Side-chain recognition between a nanobody and a Mytilus AP complex sigma subunit

The target, AP complex subunit sigma from Mytilus, had the sequence: MIKFIFLFNKIGKPRIVRFYDNPLESQRITVQKEVSNFCLAHSKQEGILDYKDYTLVYRHYGNLVFAAGITEDENELAVLELLHNLVETLMKYLNKVVSCIIILNMDKVHMILDEMIIEGYISETNQSRILAPLQLLDTVRK

The starting nanobody had the sequence: QVQLVESGGGLVQAGGSLRLSCAASGSLSDDAVMGWYRQAPGKQRELVAAIMRNGYTAYADSVKGRFTLSRDNAKNTVYLQMNSLKPEDTAVYYCNVEDDEEYWGQGTQVTVSS

Structure prediction before any mutation:
């Protein structure tokens, strides 16, 4: 299962924080700091690392870092592809995936993640299906 | 260390214009993002506009078409041209730089009267 998904900038400030495993409130802040410190200490653009009781899958993109924590029984390569698909889906909707654009569209990024991941499991991978609720919402709000 | 010097706030009638400027002292990386936030009384601080060193800009929906953000990389200065001002634009405007660290200006008051 996917335990969490984080997006943070190159200095470790959180932009998107999603937990799927319902941790204690004190653990939420600790995990965020540990993950950002770990990802920012590594020079590779993407990686898979075992850490404590989870596997960390991460990818750098522009001035953002995309990170997922997964359980041992989850497919690490499938989650890495999920992060690639998330970036591509965001590019299609936002035209530019950078920290300031994420800040201006946090509600829409959460909606995209809600279509892709349900209760910590990959639910949808088709970008057109992922974006359909947002495209309908944009039509109504016009 | 980066220090931000803001200028250009004030009182203006609805439909009027103001220009804010923010000069950053010190060195910024190629990835530095400069921009403006605003905070009205009793509301959360919100991002208004941001600009990258390469000129890419983004705006909040509430200001698109009325506000223009520009950047002079040689002076590390950003300019926010605010046109067609509305009373709802009344806020304290803060310059922000996101680089190795995050830096904030002291804020400048913009008041738009009806």
């Amino acid at each position: 299962m996917i335990k969490f998904i984080f997006l943070f900038n190159k200095i470790g400030k959180p932009r998107i924080v999603r937990f799927y495993d319902n941790p204690l409130e004190s653990q939420r802040i600790t995990v965020q700091k540990e993950v950002s410190n770990f990802c920012l200490a590594h020079s590779k653009q993407e990686g898979i690392l075992d850490y404590k009781d989870y596997t960390l899958v991460y990818r750098h993109y522009g001035n953002l870092v995309f990170a997922a924590g997964i359980t041992e029984d989850e497919n690490e390569l499938a989650v890495l592809e999920l992060l690639h698909n998330l970036v591509e889906t965001l590019m299609k909707y936002l035209n530019k995936v950078v920290s300031c654009i994420i800040i201006l569209n946090m509600d829409k990024v959460h909606m995209i993640l809600d279509e892709m991941i349900i209760e910590g499991y990959i639910s949808e991978t088709n970008q057109s299906r992922i974006l359909a609720p947002l495209q309908l919402l944009d039509t109504v709000r016009k | 260390q980066v220090q931000l010097v803001e200028s250009g706030g004030g009182l203006v009638q609805a439909g009027g214009s103001l220009r804010l400027s923010c000069a950053a002292s010190g060195s910024l990386s190629d990835d530095a993002v400069m921009g403006w936030y605003r905070q009205a009384p009793g509301k959360q601080r919100e991002l208004v506009a941001a600009i990258m060193r390469n000129g890419y800009t983004a705006y909040a929906d509430s200001v698109k078409g009325r506000f223009t953000l520009s950047r002079d990389n040689a002076k590390n200065t950003v300019y926010l041209q605010m046109n067609s001002l509305k009373p709802e634009d009344t806020a304290v405007y803060y310059c922000n730089v996101e680089d190795d660290e995050e830096y904030w200006g002291q804020g400048t008051q913009v008041t738009v009267s009806s």

Residues are numbered sequentially along each chain, with no antibody numbering scheme. All structures were computed, and every gain, loss or lack of effect was an estimate from computation rather than a measurement.

On one side of the site, a target helix presented Cys100, Ile101, Ile103 and Leu104, preceded by a loop bearing Lys96 and Val98. The nanobody covered this mostly nonpolar surface with framework Leu47, Val33 of CDR1 and several CDR2 residues. On the other side, the acidic CDR3 met the target's Asn9, Lys10, Lys13, Arg15 and Ser99. Each mutant carried one replacement and was compared with the template, the best design up to that point.

The first mutant was Val33Ser in CDR1, where the valine had rested against the target's Cys100. The replacement was predicted to improve binding, and this mutant became the template. The serine made no persistent contact with the target, so no new interaction explained the gain. Removing a branched side chain may have let the neighbouring surfaces settle together.

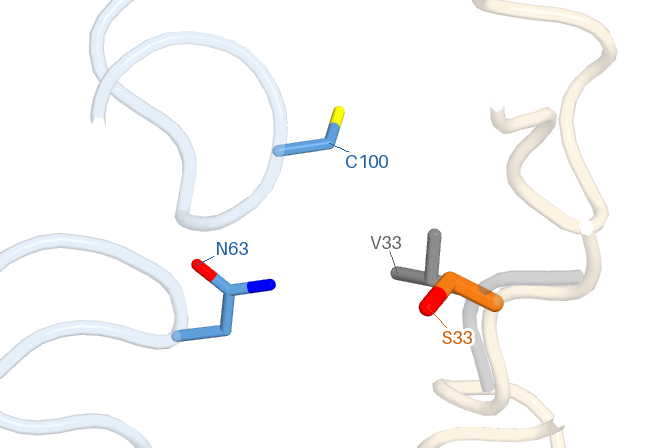
Val33Ser near the target's Asn63 and Cys100, with the old side chain in gray, the new one in orange and target residues in blue. The close-ups each come from a single predicted structure, whose polar contacts are dashed; the text follows the consensus of the predictions, so the two can differ.

Ala58Arg replaced a CDR2 methyl group that had touched the target's Ile101. Predicted affinity was far lower. No reliable binding arrangement emerged, probably because a long, charged side chain could not be housed against the nonpolar helix.

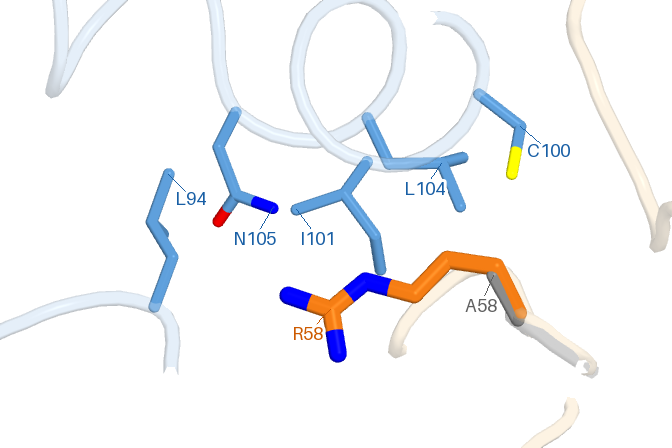
Ala58Arg, overlaid on the template's pose, with the target's Leu94, Cys100, Ile101, Leu104 and Asn105.

Glu98Arg altered a CDR3 residue that had hydrogen-bonded to the target's Asn9 and Ser99 and formed a salt bridge with Arg15. This mutant underperformed severely in silico and could not be placed on the target with confidence. Reversing the charge would have removed hydrogen-bond acceptors and set one arginine against another.

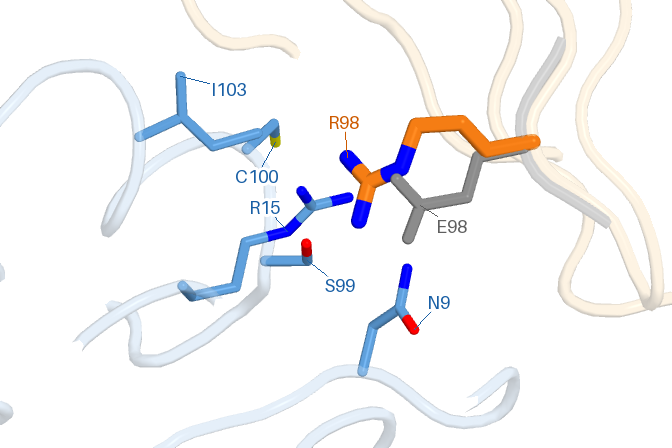
Glu98Arg, overlaid on the template's pose, with the target's Asn9, Arg15, Ser99, Cys100 and Ile103.

Tyr56Ile exchanged a CDR2 ring that had lain across the target's Lys96, Val98 and Ile101. The modelled interaction got stronger, and the replacement joined Ser33 in the template. Isoleucine kept the contacts with Lys96 and Val98 but gave up Ile101. A compact aliphatic group apparently suited the valine and the hydrocarbon stem of the lysine better than the ring had.

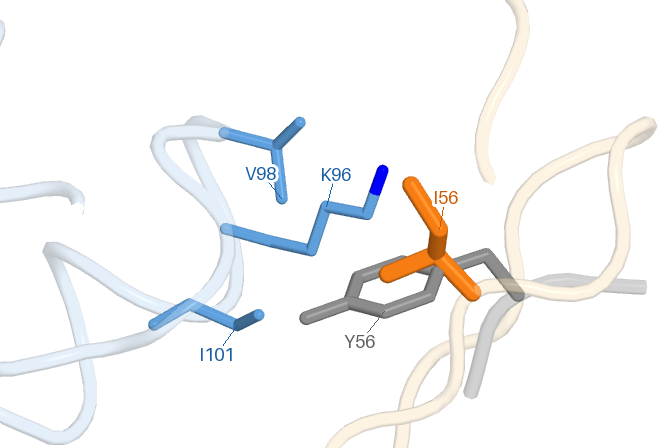
Tyr56Ile with the target's Lys96, Val98 and Ile101.

In Asp99Tyr, the original CDR3 aspartate had formed a salt bridge with the target's Lys10. The replacement was predicted to impair binding. Tyrosine only grazed Lys10 and Ile11, while the nanobody's Glu98 lost its hydrogen bond to Ser99 and its packing against Asn9, and its Asp100 lost a salt bridge to Lys10. The bulky, neutral ring seemed to have unsettled the surrounding polar network.

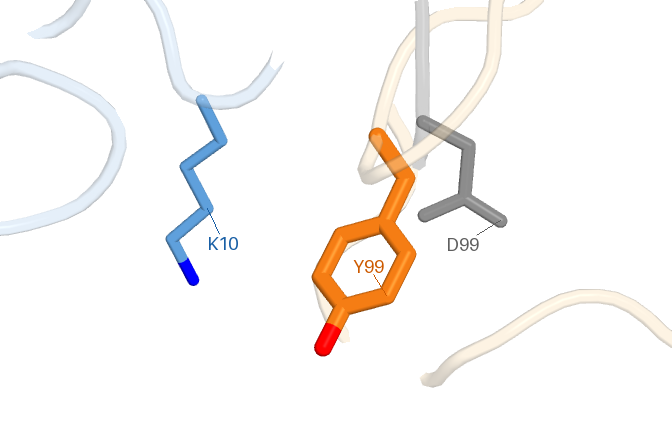
Asp99Tyr with the target's Lys10.

Glu102Asp shortened a CDR3 side chain that had lain along the target's Lys13 and paired with its charge. The change was predicted to be tolerated, with no clear benefit, and the template kept glutamate. Aspartate touched Ile11 and Lys13 without forming the salt bridge, suggesting that this ion pair was dispensable, at least while a negative charge stayed nearby.

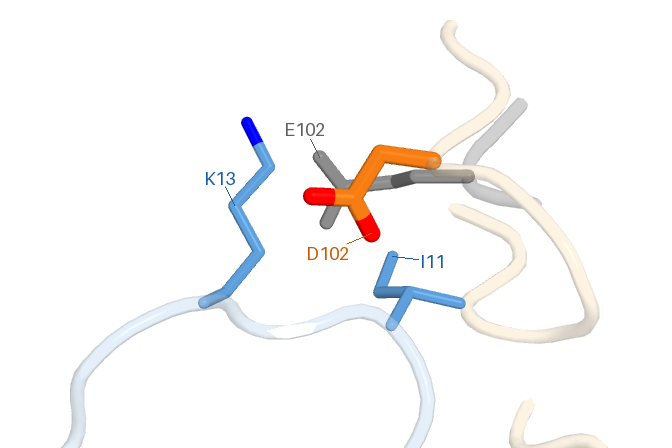
Glu102Asp with the target's Ile11 and Lys13.

Ala58Val enlarged the CDR2 alanine, which in the current template touched the target's Cys100 and Ile101. It was predicted to be severely damaging. Valine kept both contacts and reached Leu104 as well, but the nanobody's Ile56 came away from Val98. Even this modest, nonpolar addition may have wedged CDR2 off the surface.

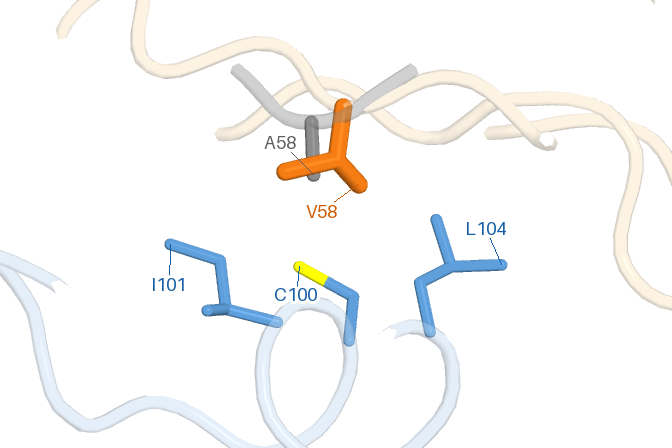
Ala58Val with the target's Cys100, Ile101 and Leu104.

Ile56Glu placed an acid where isoleucine had contacted the target's Lys96 and Val98. Predicted affinity was lower. The glutamate formed a salt bridge with Lys96, and the nanobody's Met52 also reached that lysine, but the Val98 contact disappeared, as did the bridge from the nanobody's Asp31 to Lys10. An ion pair, which must compete with water, was probably poor compensation for nonpolar packing.

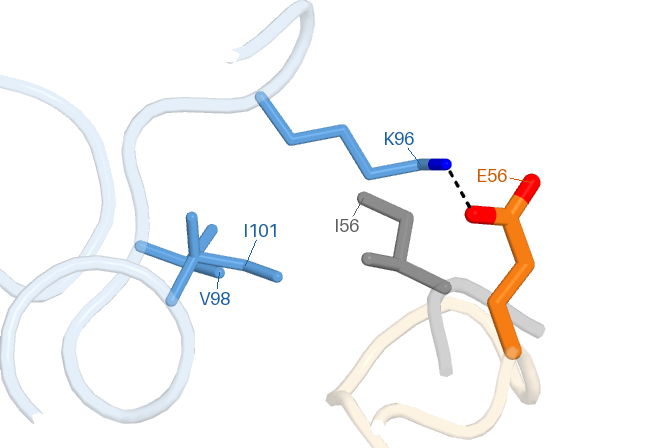
Ile56Glu with the target's Lys96, Val98 and Ile101.

Glu98Tyr substituted a ring for the CDR3 carboxylate that had engaged the target's Asn9, Ser99 and Arg15. The modelled interaction got much weaker, and no dependable pose was found. Since a neutral residue had fared badly too, charge repulsion could not be the whole explanation at this position. The site more likely required the size and bonding pattern of the acid.

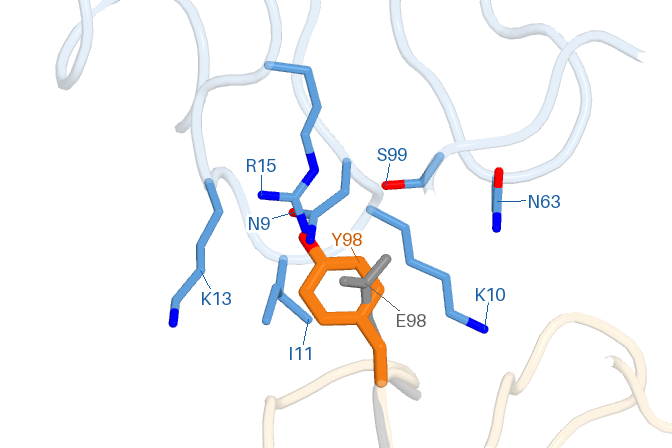
Glu98Tyr, overlaid on the template's pose, with the target's Asn9, Lys10, Ile11, Lys13, Arg15, Asn63 and Ser99.

Ala58Met introduced an unbranched, flexible side chain where alanine had met the target's Cys100 and Ile101. This was predicted to impair binding greatly, and the complex had no well-defined arrangement. Methionine can adapt to many cavities, so the result pointed to a simple shortage of room.

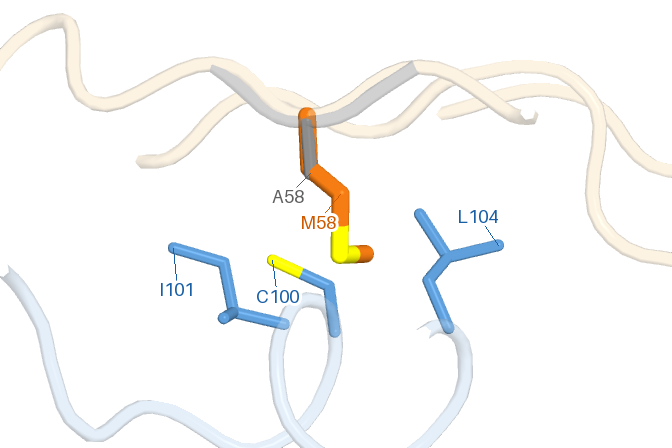
Ala58Met, overlaid on the template's pose, with the target's Cys100, Ile101 and Leu104.

Asp31Ile removed a CDR1 carboxylate that had paired with the target's Lys10. The mutant underperformed the template in silico. Isoleucine leaned against Lys10 and Asn63, and the salt bridge between the nanobody's Asp100 and Lys10 was also lost. A branched hydrocarbon was presumably a poor neighbour for these polar groups.

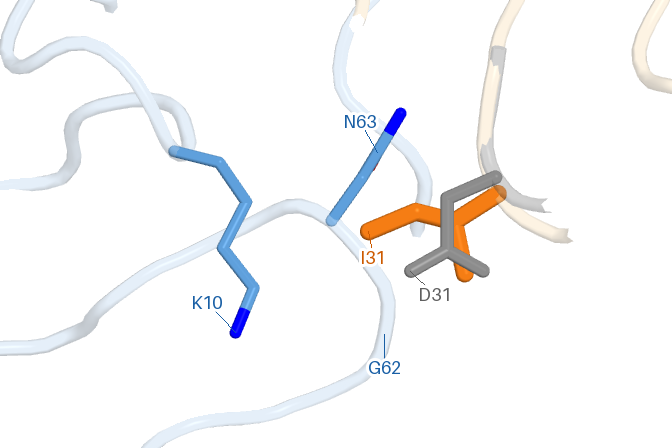
Asp31Ile with the target's Lys10, Gly62 and Asn63.

Ala58Asn put a small amide in place of the methyl group facing the target's Cys100 and Ile101. Predicted affinity fell sharply, and the nanobody's position was uncertain. Charged, branched, flexible and polar side chains had now all done badly here. Their common feature was being larger than alanine, which made crowding the likeliest cause.

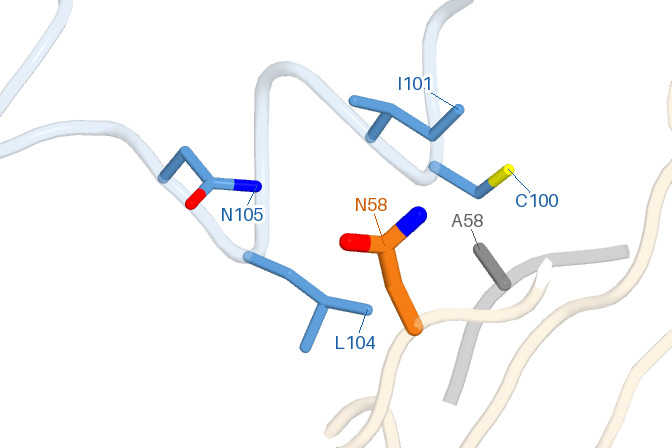
Ala58Asn, overlaid on the template's pose, with the target's Cys100, Ile101, Leu104 and Asn105.

Asp99Met replaced the CDR3 partner of the target's Lys10 with a nonpolar chain. The modelled interaction got weaker. Methionine merely brushed Ile11, and no other contacts were seen to be lost. Together with the tyrosine mutant, this suggested that the aspartate itself was useful, whether or not its neighbours were disturbed.

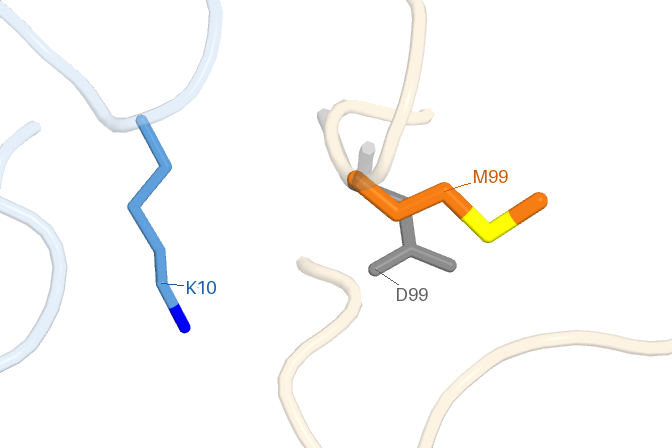
Asp99Met with the target's Lys10.

Asp31Gln exchanged the CDR1 acid paired with the target's Lys10 for a neutral amide. Predicted affinity was essentially unchanged, and aspartate stayed in the template. Glutamine made only glancing contact with Lys10, Gly62 and Asn63. The salt bridge thus appeared expendable, and the contrast with isoleucine suggested that polarity mattered more than charge.

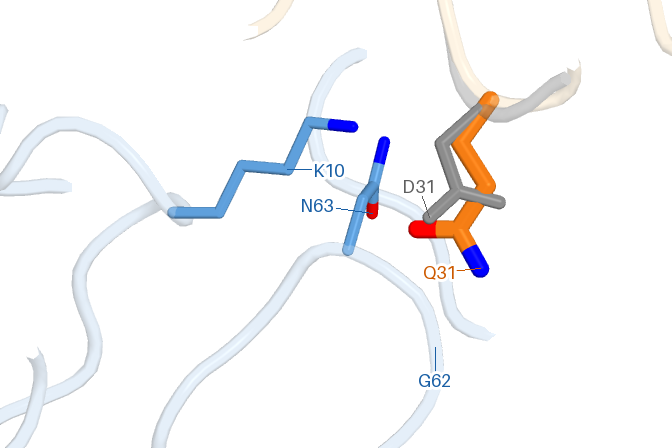
Asp31Gln with the target's Lys10, Gly62 and Asn63.

Glu101Leu changed a CDR3 residue that had only skimmed the target's Ile11. The replacement was predicted to be damaging. Leucine came no more firmly into contact with Ile11, but interactions changed elsewhere. The nanobody's Asp31 switched from Lys10 to Lys96, Asp99 gained a backbone hydrogen bond with Asn63, and Glu102 paired with Arg15, while Ile56 left Val98 and Glu98 stopped packing against Asn9. These exchanges offered no clear explanation, although losing negative charge near a basic surface may have contributed.

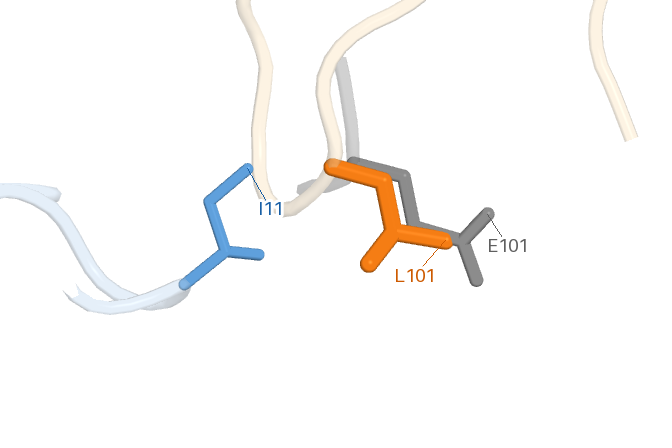
Glu101Leu with the target's Ile11, the earlier nanobody overlaid on the new pose.

Met52Ala trimmed a CDR2 side chain that, in the template, made only slight contact with the target's Asn63. It was predicted to be advantageous and was retained. The nanobody shifted on the target, bringing Ala52 against Lys96. The nanobody's Asp30 gained a backbone hydrogen bond with that lysine, and Asp31 left Lys10 to pair with Lys96 and rest against Gly62. Ile56 lost its contacts with Lys96 and Val98. Removing a long, little-used side chain probably allowed CDR1 and CDR2 to gather around Lys96.

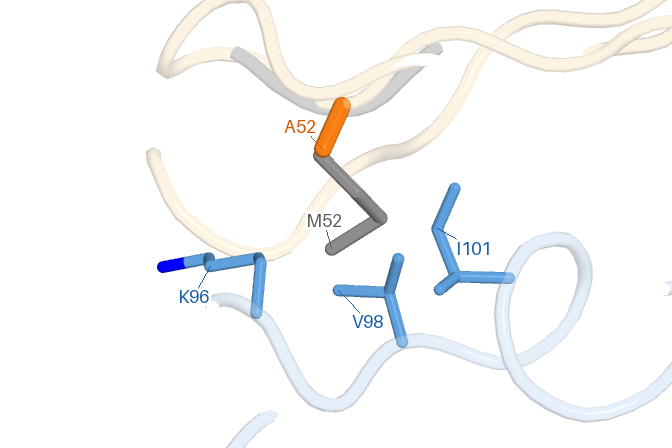
Met52Ala with the target's Lys96, Val98 and Ile101, the earlier nanobody overlaid on the new pose.

The best design combined Val33Ser, Tyr56Ile and Met52Ala. It greatly outperformed the starting nanobody in silico, and its interface was predicted with confidence.

Its sequence was: QVQLVESGGGLVQAGGSLRLSCAASGSLSDDASMGWYRQAPGKQRELVAAIARNGITAYADSVKGRFTLSRDNAKNTVYLQMNSLKPEDTAVYYCNVEDDEEYWGQGTQVTVSS

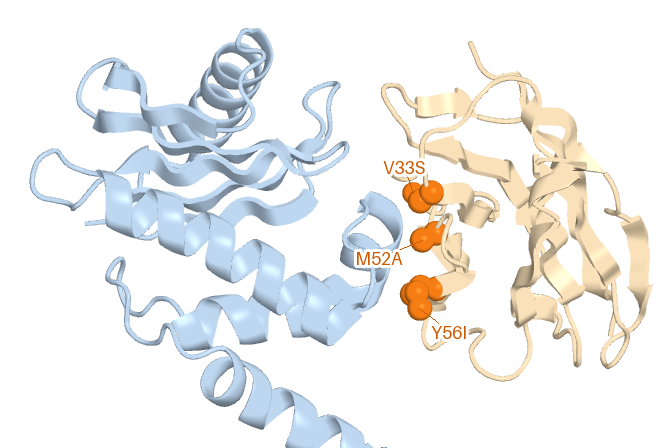
The final complex, with the target in pale blue, the nanobody in pale orange and the side chains that differ from the start as orange spheres.

On the target's helical side, the predictions favored a close fit made with modest side chains. In the final model, the nanobody's Leu47 and Ala50, neither of which was varied, covered Cys100, with Leu47 also reaching Ile103 and Leu104. Ala58 met Leu104, Ser33 met Val98, Ile56 met Asn95, and Ala52 and Asn54 flanked Lys96. Small residues were preferred at nanobody positions 33, 52 and 58, and an aliphatic one at 56. Any enlargement at 58 was best avoided, even when it added contact.

On the basic side, the predictions favored keeping CDR3 acidic. The nanobody's Glu98, bonded to the target's Asn9, Ser99 and Arg15, was the most sensitive of the acids tested. Asp99, finally hydrogen-bonded to Asn63, and Glu101 were both preferred to the hydrophobic alternatives tried. Position 102, beside Lys13 and Arg15, accepted either acid, and position 31 in CDR1 accepted an acid or a polar amide. Overall, the predictions favored trimming bulk opposite the helix and its preceding loop, while avoiding hydrophobic or positive replacements among the acids that faced the target's lysines and arginine.